Designing a helical minibinder against a DUF192 protein

A surface that mixes arginines with exposed nonpolar side chains poses two chemical problems at once: a binder must pair with flexible positive charges while shielding the greasy patches between them from water. The site on the DUF192 domain-containing protein from Castellaniella is such a surface, and the binder here is a 94-residue helical miniprotein. All structures and binding effects are model predictions, so experiments could show something different.

Target sequence: MRLYCARSFAARLLGLRLWPDWGARPRGLLLPGCRAVHTLGLAQPVDLVFLDAAGRVVRVLPRVDPGRCVLCRRARAVVELPAGYCARRDWRAQVEAAWLGRKIVV

Starting binder: NEARERVDEAFEELMEALGSEFPNDPEIREQYLEQIDEFEEEAAELPDDDARKYLAFAEMLRELIEEEEFEDEEEYEETIEEALQLFAEVLALQ

Co-folded model of the target and the binder:
């Protein structure tokens, strides 16, 4: 699992378009410094994971349809994952490990 | 147009209500939920693209008001400000 930090709306859209091949190496979009996220403008459902300041999972919303707004007060970052990723046996550990190794996208 | 004007008025009433008191009191919480209901009813009469944006915001507010107790007024005000910031981003979508 690899997380890409989104710093702009354009980077967010580009990340979603880079998800056509889910199986080889799962990728997630990290929205740093966010407690709120929307899914308007997405073409398909996503899994949403909310992280605290230490990168630990504090909330998960699997298979969120387009057209939603969600705020998690405990969160300090949001992760958008391909729908179904959070059904994997070790998804939480993989996301938390990927947070430690996250890459910043300009 | 009439639908847009009614939504704008309902939004102003909702924002005035949400800013009037701290919502930990069950009666205040009920009043806020009723204002959210009125806002949703008016928003649903907008064209589909606009309606989706307003209804997504209303659902987020409902979750915050129904399921959260706030520690103090500062936390409540920050949460509402953040919700409004997200709504502004949503309204800017094409």
């Amino acid at each position: 699992m690899r997380l890409y930090c989104a710093r702009s709306f354009a980077a967010r859209l580009l990340g979603l378009r880079l998800w056509p091949d889910w199986g080889a190496r799962p990728r997630g979009l990290l929205l740093p410094g966010c407690r709120a996220v929307h899914t308007l403008g997405l073409a398909q459902p996503v899994d949403l994971v909310f992280l605290d300041a230490a990168g630990r999972v504090v909330r998960v919303l699997p298979r969120v349809d387009p057209g939603r707004c969600v705020l998690c007060r405990r969160a300090r970052a949001v992760v958008e994952l391909p729908a179904g990723y959070c059904a994997r046996r070790d998804w939480r550990a993989q996301v938390e490990a990927a947070w430690l190794g996250r890459k910043i996208v300009v | 147009n009439e639908a847009r004007e009614r939504v704008d008025e309902a939004f102003e009433e909702l924002m005035e209500a949400l800013g009037s008191e701290f919502p930990n009191d069950p009666e205040i919480r009920e009043q806020y939920l009723e204002q959210i209901d009125e806002f949703e009813e008016e928003a649903a009469e907008l064209p589909d693209d606009d309606a989706r944006k307003y209804l997504a915001f209303a659902e987020m507010l409902r979750e915050l008001i129904e399921e959260e107790e706030f520690e103090d007024e500062e936390e409540y005000e920050e949460t509402i400000e953040e919700a409004l910031q997200l709504f502004a981003e949503v309204l800017a979508l094409q």

The starting binder approaches with helices 3 and 4 and the loop between them. Mutations are always in the binder, and target residues are marked as such. Each trial is compared with the parent, the best design up to that point.

1. Thr79Val + Glu89Arg alters helix 4, where Thr79 touches target Leu71 and Arg73 and Glu89 has no lasting contact. The pair is predicted to improve binding and is carried forward. Val79 stays against target Leu71, while Arg89 reaches target Phe9 despite the like charge of target Arg12 nearby. Both may add nonpolar contact, though their contributions cannot be separated.

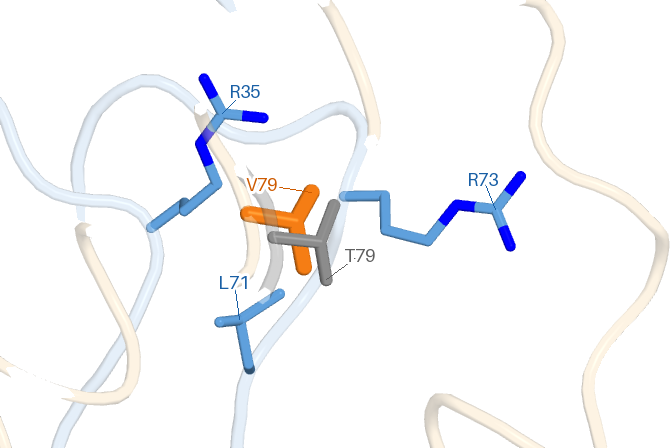
Thr79Val beside target Arg35, Leu71 and Arg73, with the old side chain gray, the new one orange and target residues blue. Here and below, any dashes link polar atoms that lie close in one sampled model; the text counts only contacts that most of the models share.

2. Gln35Lys + Glu67Asn replaces a glutamine with no steady target contact and a glutamate salt-bridged to target Arg73. The variant underperforms in silico and is dropped. Neither new residue engages the target, and Glu68 loses its backbone hydrogen bond to target Arg73. Weaker pairing with that arginine is a plausible cause.

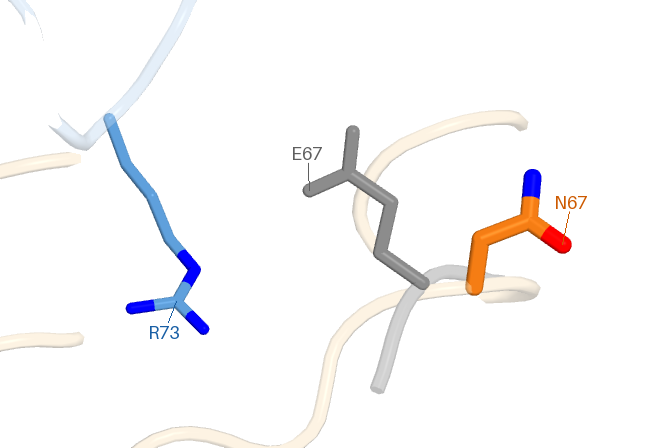
Glu67Asn with target Arg73.

3. Leu64Ala + Glu75Asp shortens two neighbors of target Arg73: Leu64 rests against it and target Leu71, and Glu75 pairs with its charge. Binding is predicted to be severely impaired, and the parent stays. No reliable complex emerges, so lost nonpolar cover and shorter acidic reach are only possible explanations.

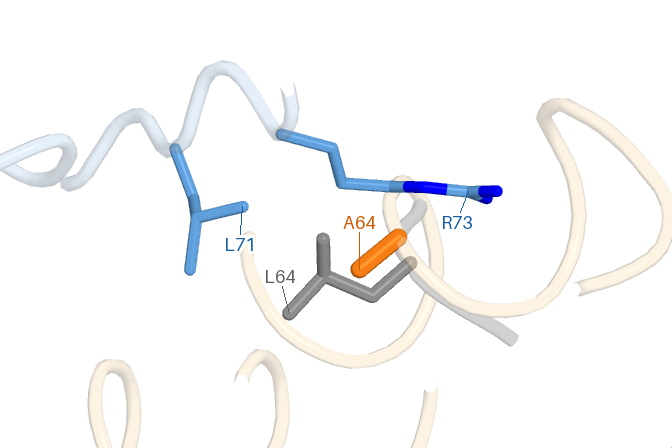
Leu64Ala with target Leu71 and Arg73.

4. In Arg52Tyr + Leu64Ala + Val90Ile, the same leucine changes along with Arg52, which grazes target Leu40, and Val90, which meets target His38 and Leu40. The set is predicted to be very harmful and is discarded. Again the binder cannot be placed reliably. Suspicion falls on the recurring Leu64Ala, although it is never tested alone.

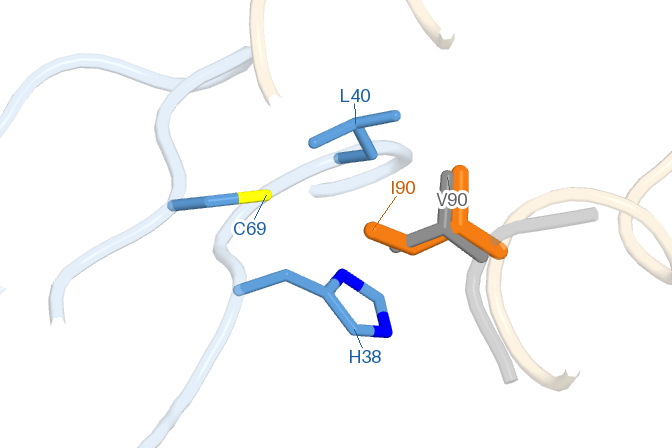
Val90Ile with target His38, Leu40 and Cys69.

5. Glu42Val + Glu82Asp involves one glutamate without steady target contact and another, Glu82, that touches target Cys34 and binds target Arg35 through both a salt bridge and a backbone hydrogen bond. The combination is expected to enhance affinity and becomes the parent. Asp82 keeps only the salt bridge and contact with target Arg35, Val42 stays uninvolved, and Leu93 gains target Leu13. A shorter acid may pair with less loss of flexibility, but the contacts give no clear explanation.

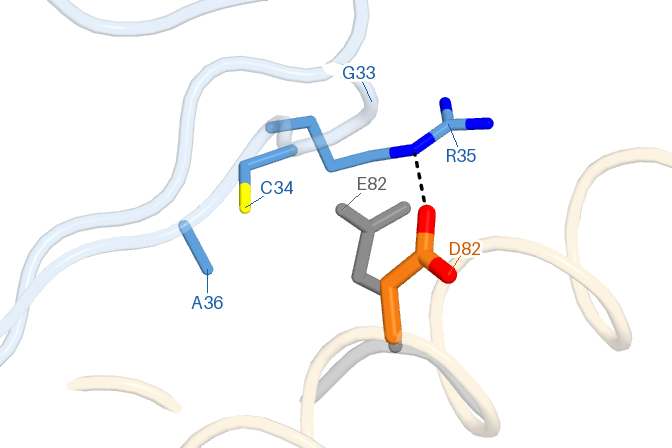
Glu82Asp with target Gly33, Cys34, Arg35 and Ala36.

6. Phe70Leu + Leu86Lys changes a loop residue lying against target Arg73 and a leucine seated among target Ala36, Val37, His38 and Cys69. A large loss of affinity is expected, and neither mutation is kept. The model finds no dependable binding arrangement. Burying a lysine charge in this largely nonpolar strand patch is probably costly, though losing the aromatic ring may also matter.

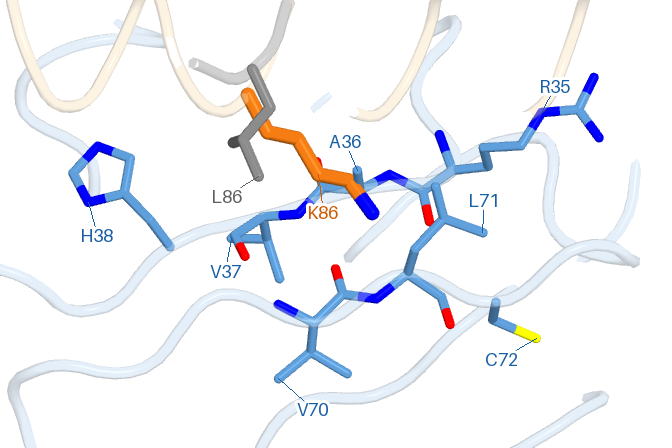
Leu86Lys, overlaid on the parent's pose, with target Arg35, Ala36, Val37, His38 and Leu71.

7. Met60 spans target Cys69, Val70 and Leu71, and Ala83 lies just within reach of target Leu71. Met60Leu + Ala83Leu underperforms badly in silico and is set aside. Leu60 keeps the same partners, while Leu83 only brushes target Ala36 and Leu71. The contacts hardly explain the loss; branching or added bulk may crowd the helices against the strand.

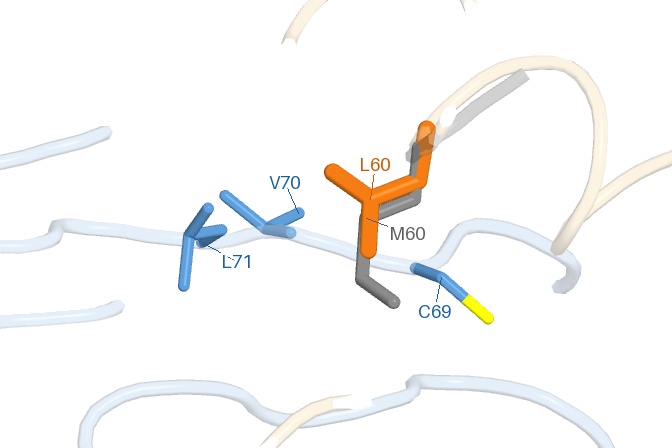
Met60Leu with target Cys69, Val70 and Leu71.

8. Val79Thr + Val90Ala replaces the valine against target Arg35 and Leu71 and the one against target His38 and Leu40. This is predicted to impair binding strongly, so both valines remain. Thr79 retains only target Leu71 and Ala90 only target His38, while Glu78 loses its salt bridge to target Arg35 and Arg89 leaves target Phe9. Reduced nonpolar surface probably loosens helix 4.

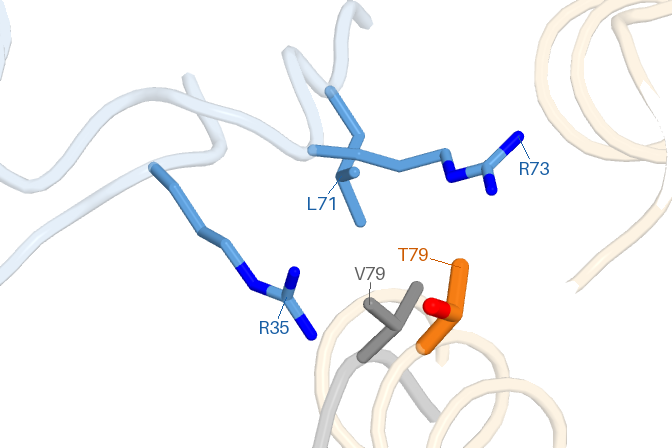
Val79Thr with target Arg35, Leu71 and Arg73.

9. Arg89His + Ala92Ile concerns the end of helix 4, where Arg89 lies along target Phe9, Arg12 and Leu13, and Ala92 touches target Leu13. The pair is expected to reduce affinity and is not retained. Both new residues contact only target Phe9, and Leu93 loses target His38. Poorer coverage of the target helix seems to outweigh relief of charge repulsion.

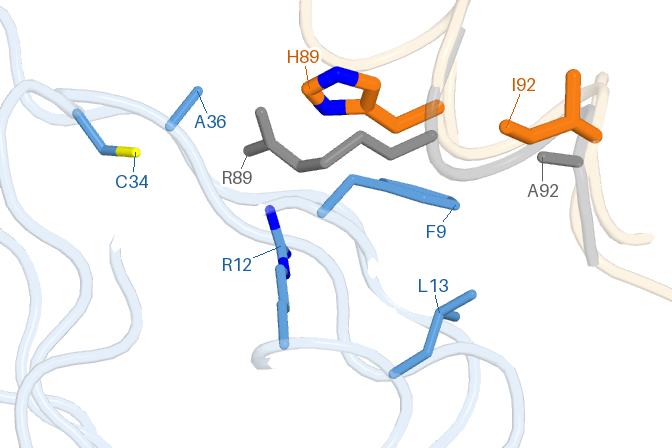
Arg89His + Ala92Ile with target Phe9, Arg12 and Leu13.

10. Asp82Ser + Leu86Ile exchanges an acid paired with target Arg35 and the leucine in the central strand patch. The prediction is that this is very harmful, leaving the parent in place. Ser82 hydrogen-bonds to target Arg35 but cannot form a salt bridge, and Ile86 misses target Cys69. Either the missing charge or isoleucine's earlier branching could be responsible.

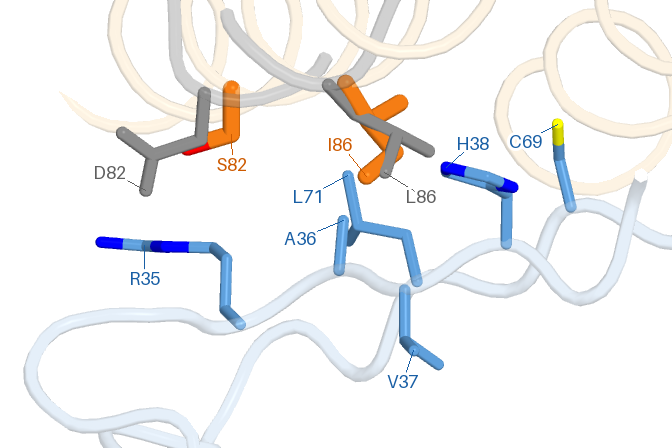
Asp82Ser + Leu86Ile with target Arg35, Ala36, Val37, His38 and Cys69.

11. Phe57Val + Asp82Glu shrinks a residue skimming target Cys69 and lengthens the acid paired with target Arg35. In silico the variant underperforms by a wide margin and is rejected. Val57 still skims the cysteine, Glu82 recovers its earlier contacts, and Leu93 loses target Leu13. This fits a preference for aspartate, but removing phenylalanine may instead weaken the binder's own packing.

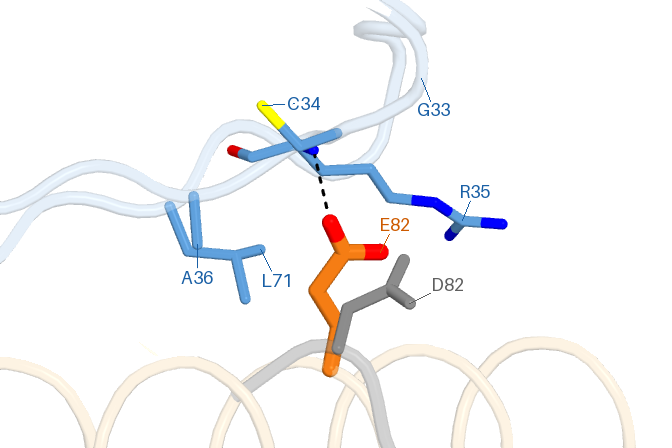
Asp82Glu with target Cys34, Arg35 and Ala36.

12. Glu78Trp + Val90Leu enlarges a glutamate salt-bridged to target Arg35 and the valine beside target His38 and Leu40. Affinity is expected to fall sharply, and the parent stands. Trp78 makes only glancing contact with the arginine, while Leu90 adds target Cys69. The extra contact apparently fails to repay the lost charge pair, or itself reflects crowding.

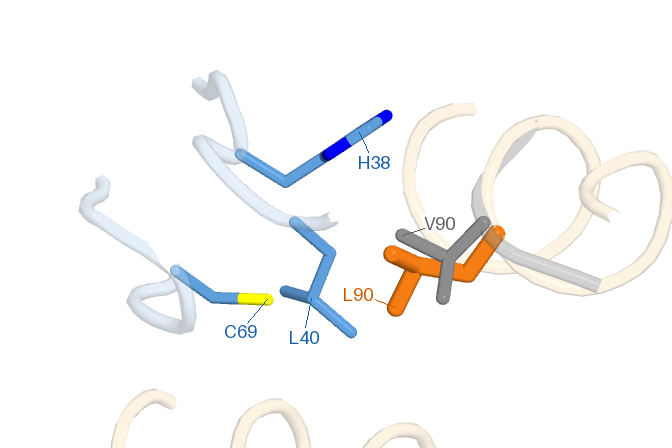
Val90Leu with target His38, Leu40 and Cys69.

13. Glu69Gln + Val79Gly + Arg89Met spans the interface: Glu69 makes a backbone hydrogen bond to target Arg73, Val79 meets target Arg35 and Leu71, and Arg89 covers target Phe9, Arg12 and Leu13. The trio is predicted to be highly harmful and is abandoned. Its placement on the target is uncertain. Glycine is a likely culprit, since it removes a side chain and tends to destabilize helices.

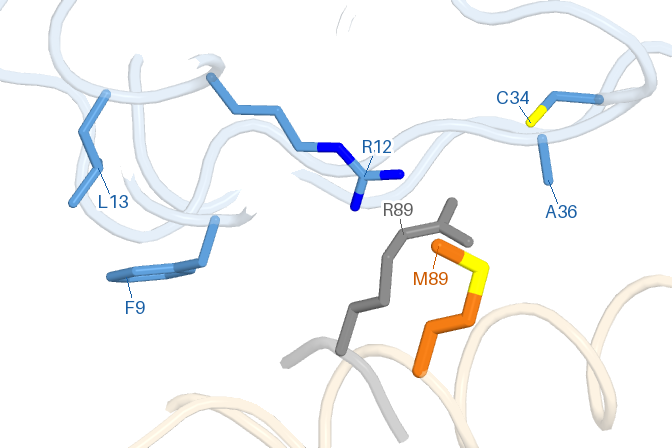
Arg89Met with target Phe9, Arg12 and Leu13.

14. Leu64Tyr + Arg89Ile changes a leucine now touching only target Arg73 and the arginine lying along the target helix. The pair is predicted to be harmless but offers no clear gain, so the parent continues. Tyr64 reaches target Leu71 as well, and Ile89 keeps target Phe9, Arg12 and Leu13. Unless the effects cancel, position 64 accepts a large ring and position 89 does not need a positive charge.

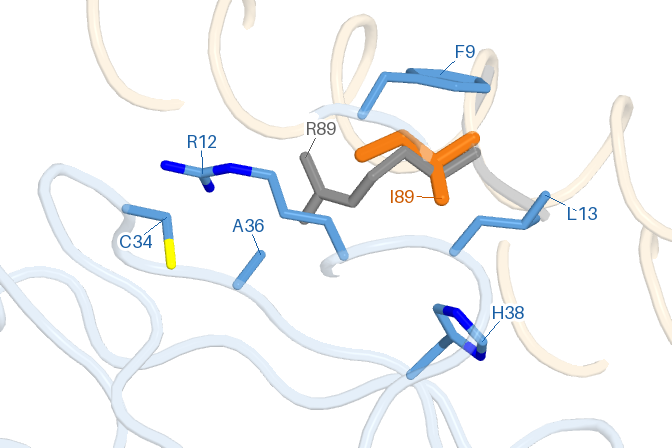
Arg89Ile with target Phe9, Arg12 and Leu13.

15. Phe11Gly + Pro26Asp + Leu93Phe combines two positions lacking steady target contact with Leu93, which touches target Leu13, His38 and Leu40. The variant outperforms the parent in silico, and all three mutations are carried forward. Phe93 lies against target Leu40 and Gly41, Phe57 settles onto target Cys69, and Asp82 gains a hydrogen bond to the backbone of target Arg35. Glu68 replaces Glu67 in pairing with target Arg73, and Val90 loses target His38. A flat ring may suit the exposed glycine backbone, though the distant mutations could contribute.

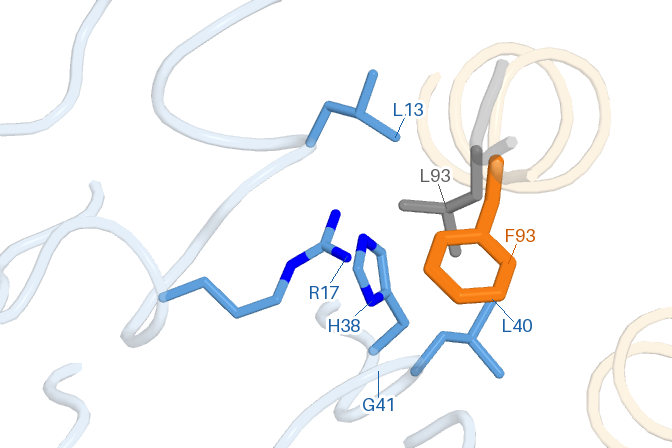
Leu93Phe with target Leu13, His38, Leu40 and Gly41.

16. Ala56Leu + Val90Leu adds bulk where Ala56 sits against target Arg68 and Val90 now only grazes target Leu40 and Cys69. Predicted binding is greatly impaired, and the mutations are dropped. No trustworthy pose results. Crowding at either position is plausible, and Val90Leu also featured in trial 12.

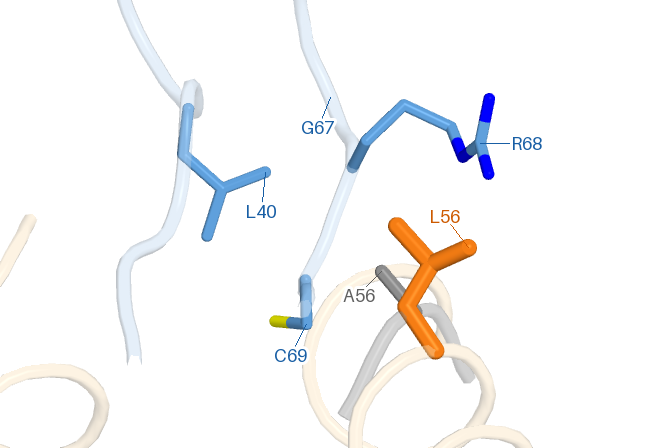
Ala56Leu with target Leu40, Gly67, Arg68 and Cys69.

17. Glu9Arg + Glu77Arg reverses two charges that have no stable target partners. Affinity is expected to stay about the same, and the parent is kept. Neither arginine engages the target, suggesting that charge matters little at these positions.

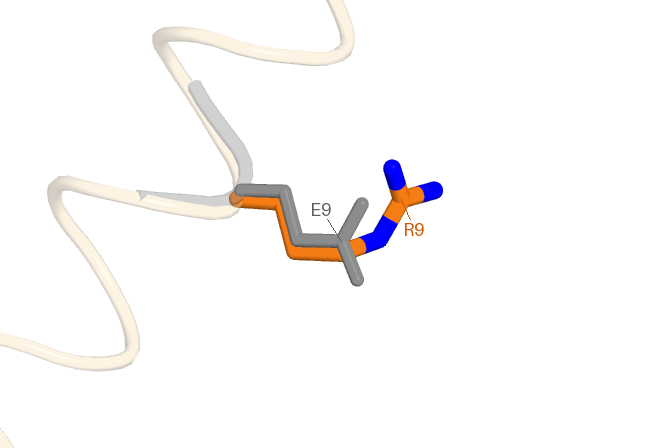
Glu9Arg, with no target residue near enough to draw.

18. Arg52Ala + Glu68Asp shortens an arginine now clear of the target and a glutamate that touches and salt-bridges target Arg73. The change is predicted to be essentially neutral and is not adopted. Ala52 makes no contact, while Asp68 trades the salt bridge for a backbone hydrogen bond to target Arg73. The two interactions may be roughly interchangeable in this acid-rich loop.

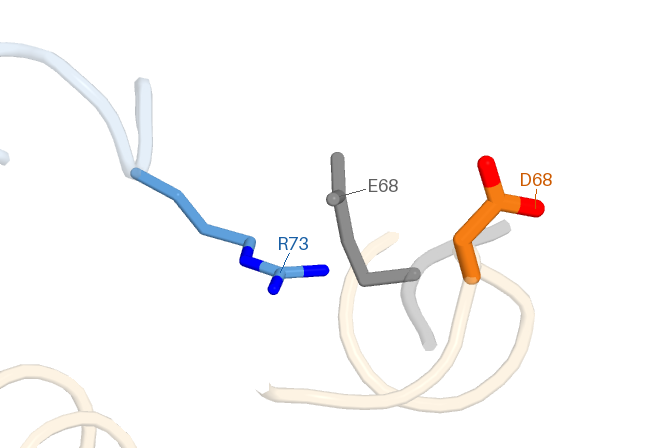
Glu68Asp with target Arg73.

The best design is that of trial 15, carrying Phe11Gly + Pro26Asp + Glu42Val + Thr79Val + Glu82Asp + Glu89Arg + Leu93Phe. It far outperforms the starting binder in silico, and its interface is predicted with confidence.

Final binder: NEARERVDEAGEELMEALGSEFPNDDEIREQYLEQIDEFEEVAAELPDDDARKYLAFAEMLRELIEEEEFEDEEEYEEVIEDALQLFARVLAFQ

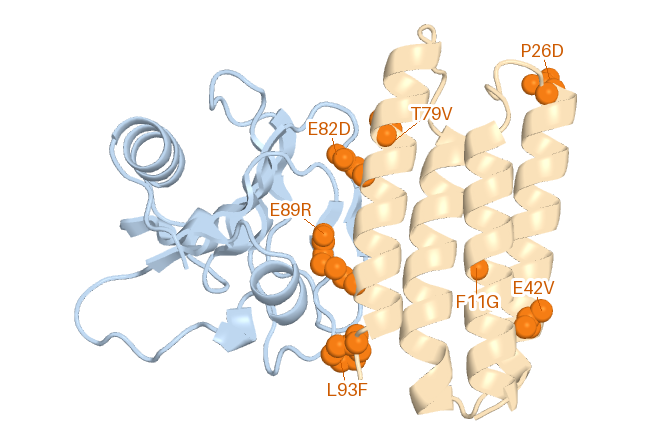
The final complex, with the target pale blue, the binder pale orange and side chains that differ from the start as orange spheres.

The predictions favor a closely fitted nonpolar center bordered by acids, although no mutation was tested alone. On the binder, Met60, Val79 and Leu86 cover the target strands around Ala36 to His38 and Cys69 to Leu71, with Phe57 alongside. Target Arg35 is best served by Glu78 and Asp82, and target Arg73 by Glu75 and the acidic loop around Phe70. Near the binder's C terminus, the models favor arginine or isoleucine at 89, covering target Phe9, Arg12 and Leu13, and phenylalanine at 93, against target Leu40 and Gly41. They argue against shrinking Leu64 or Val79, placing a charge at 86, enlarging Ala56 or Ala83, replacing Val90, and neutralizing the acids that face the target's arginines.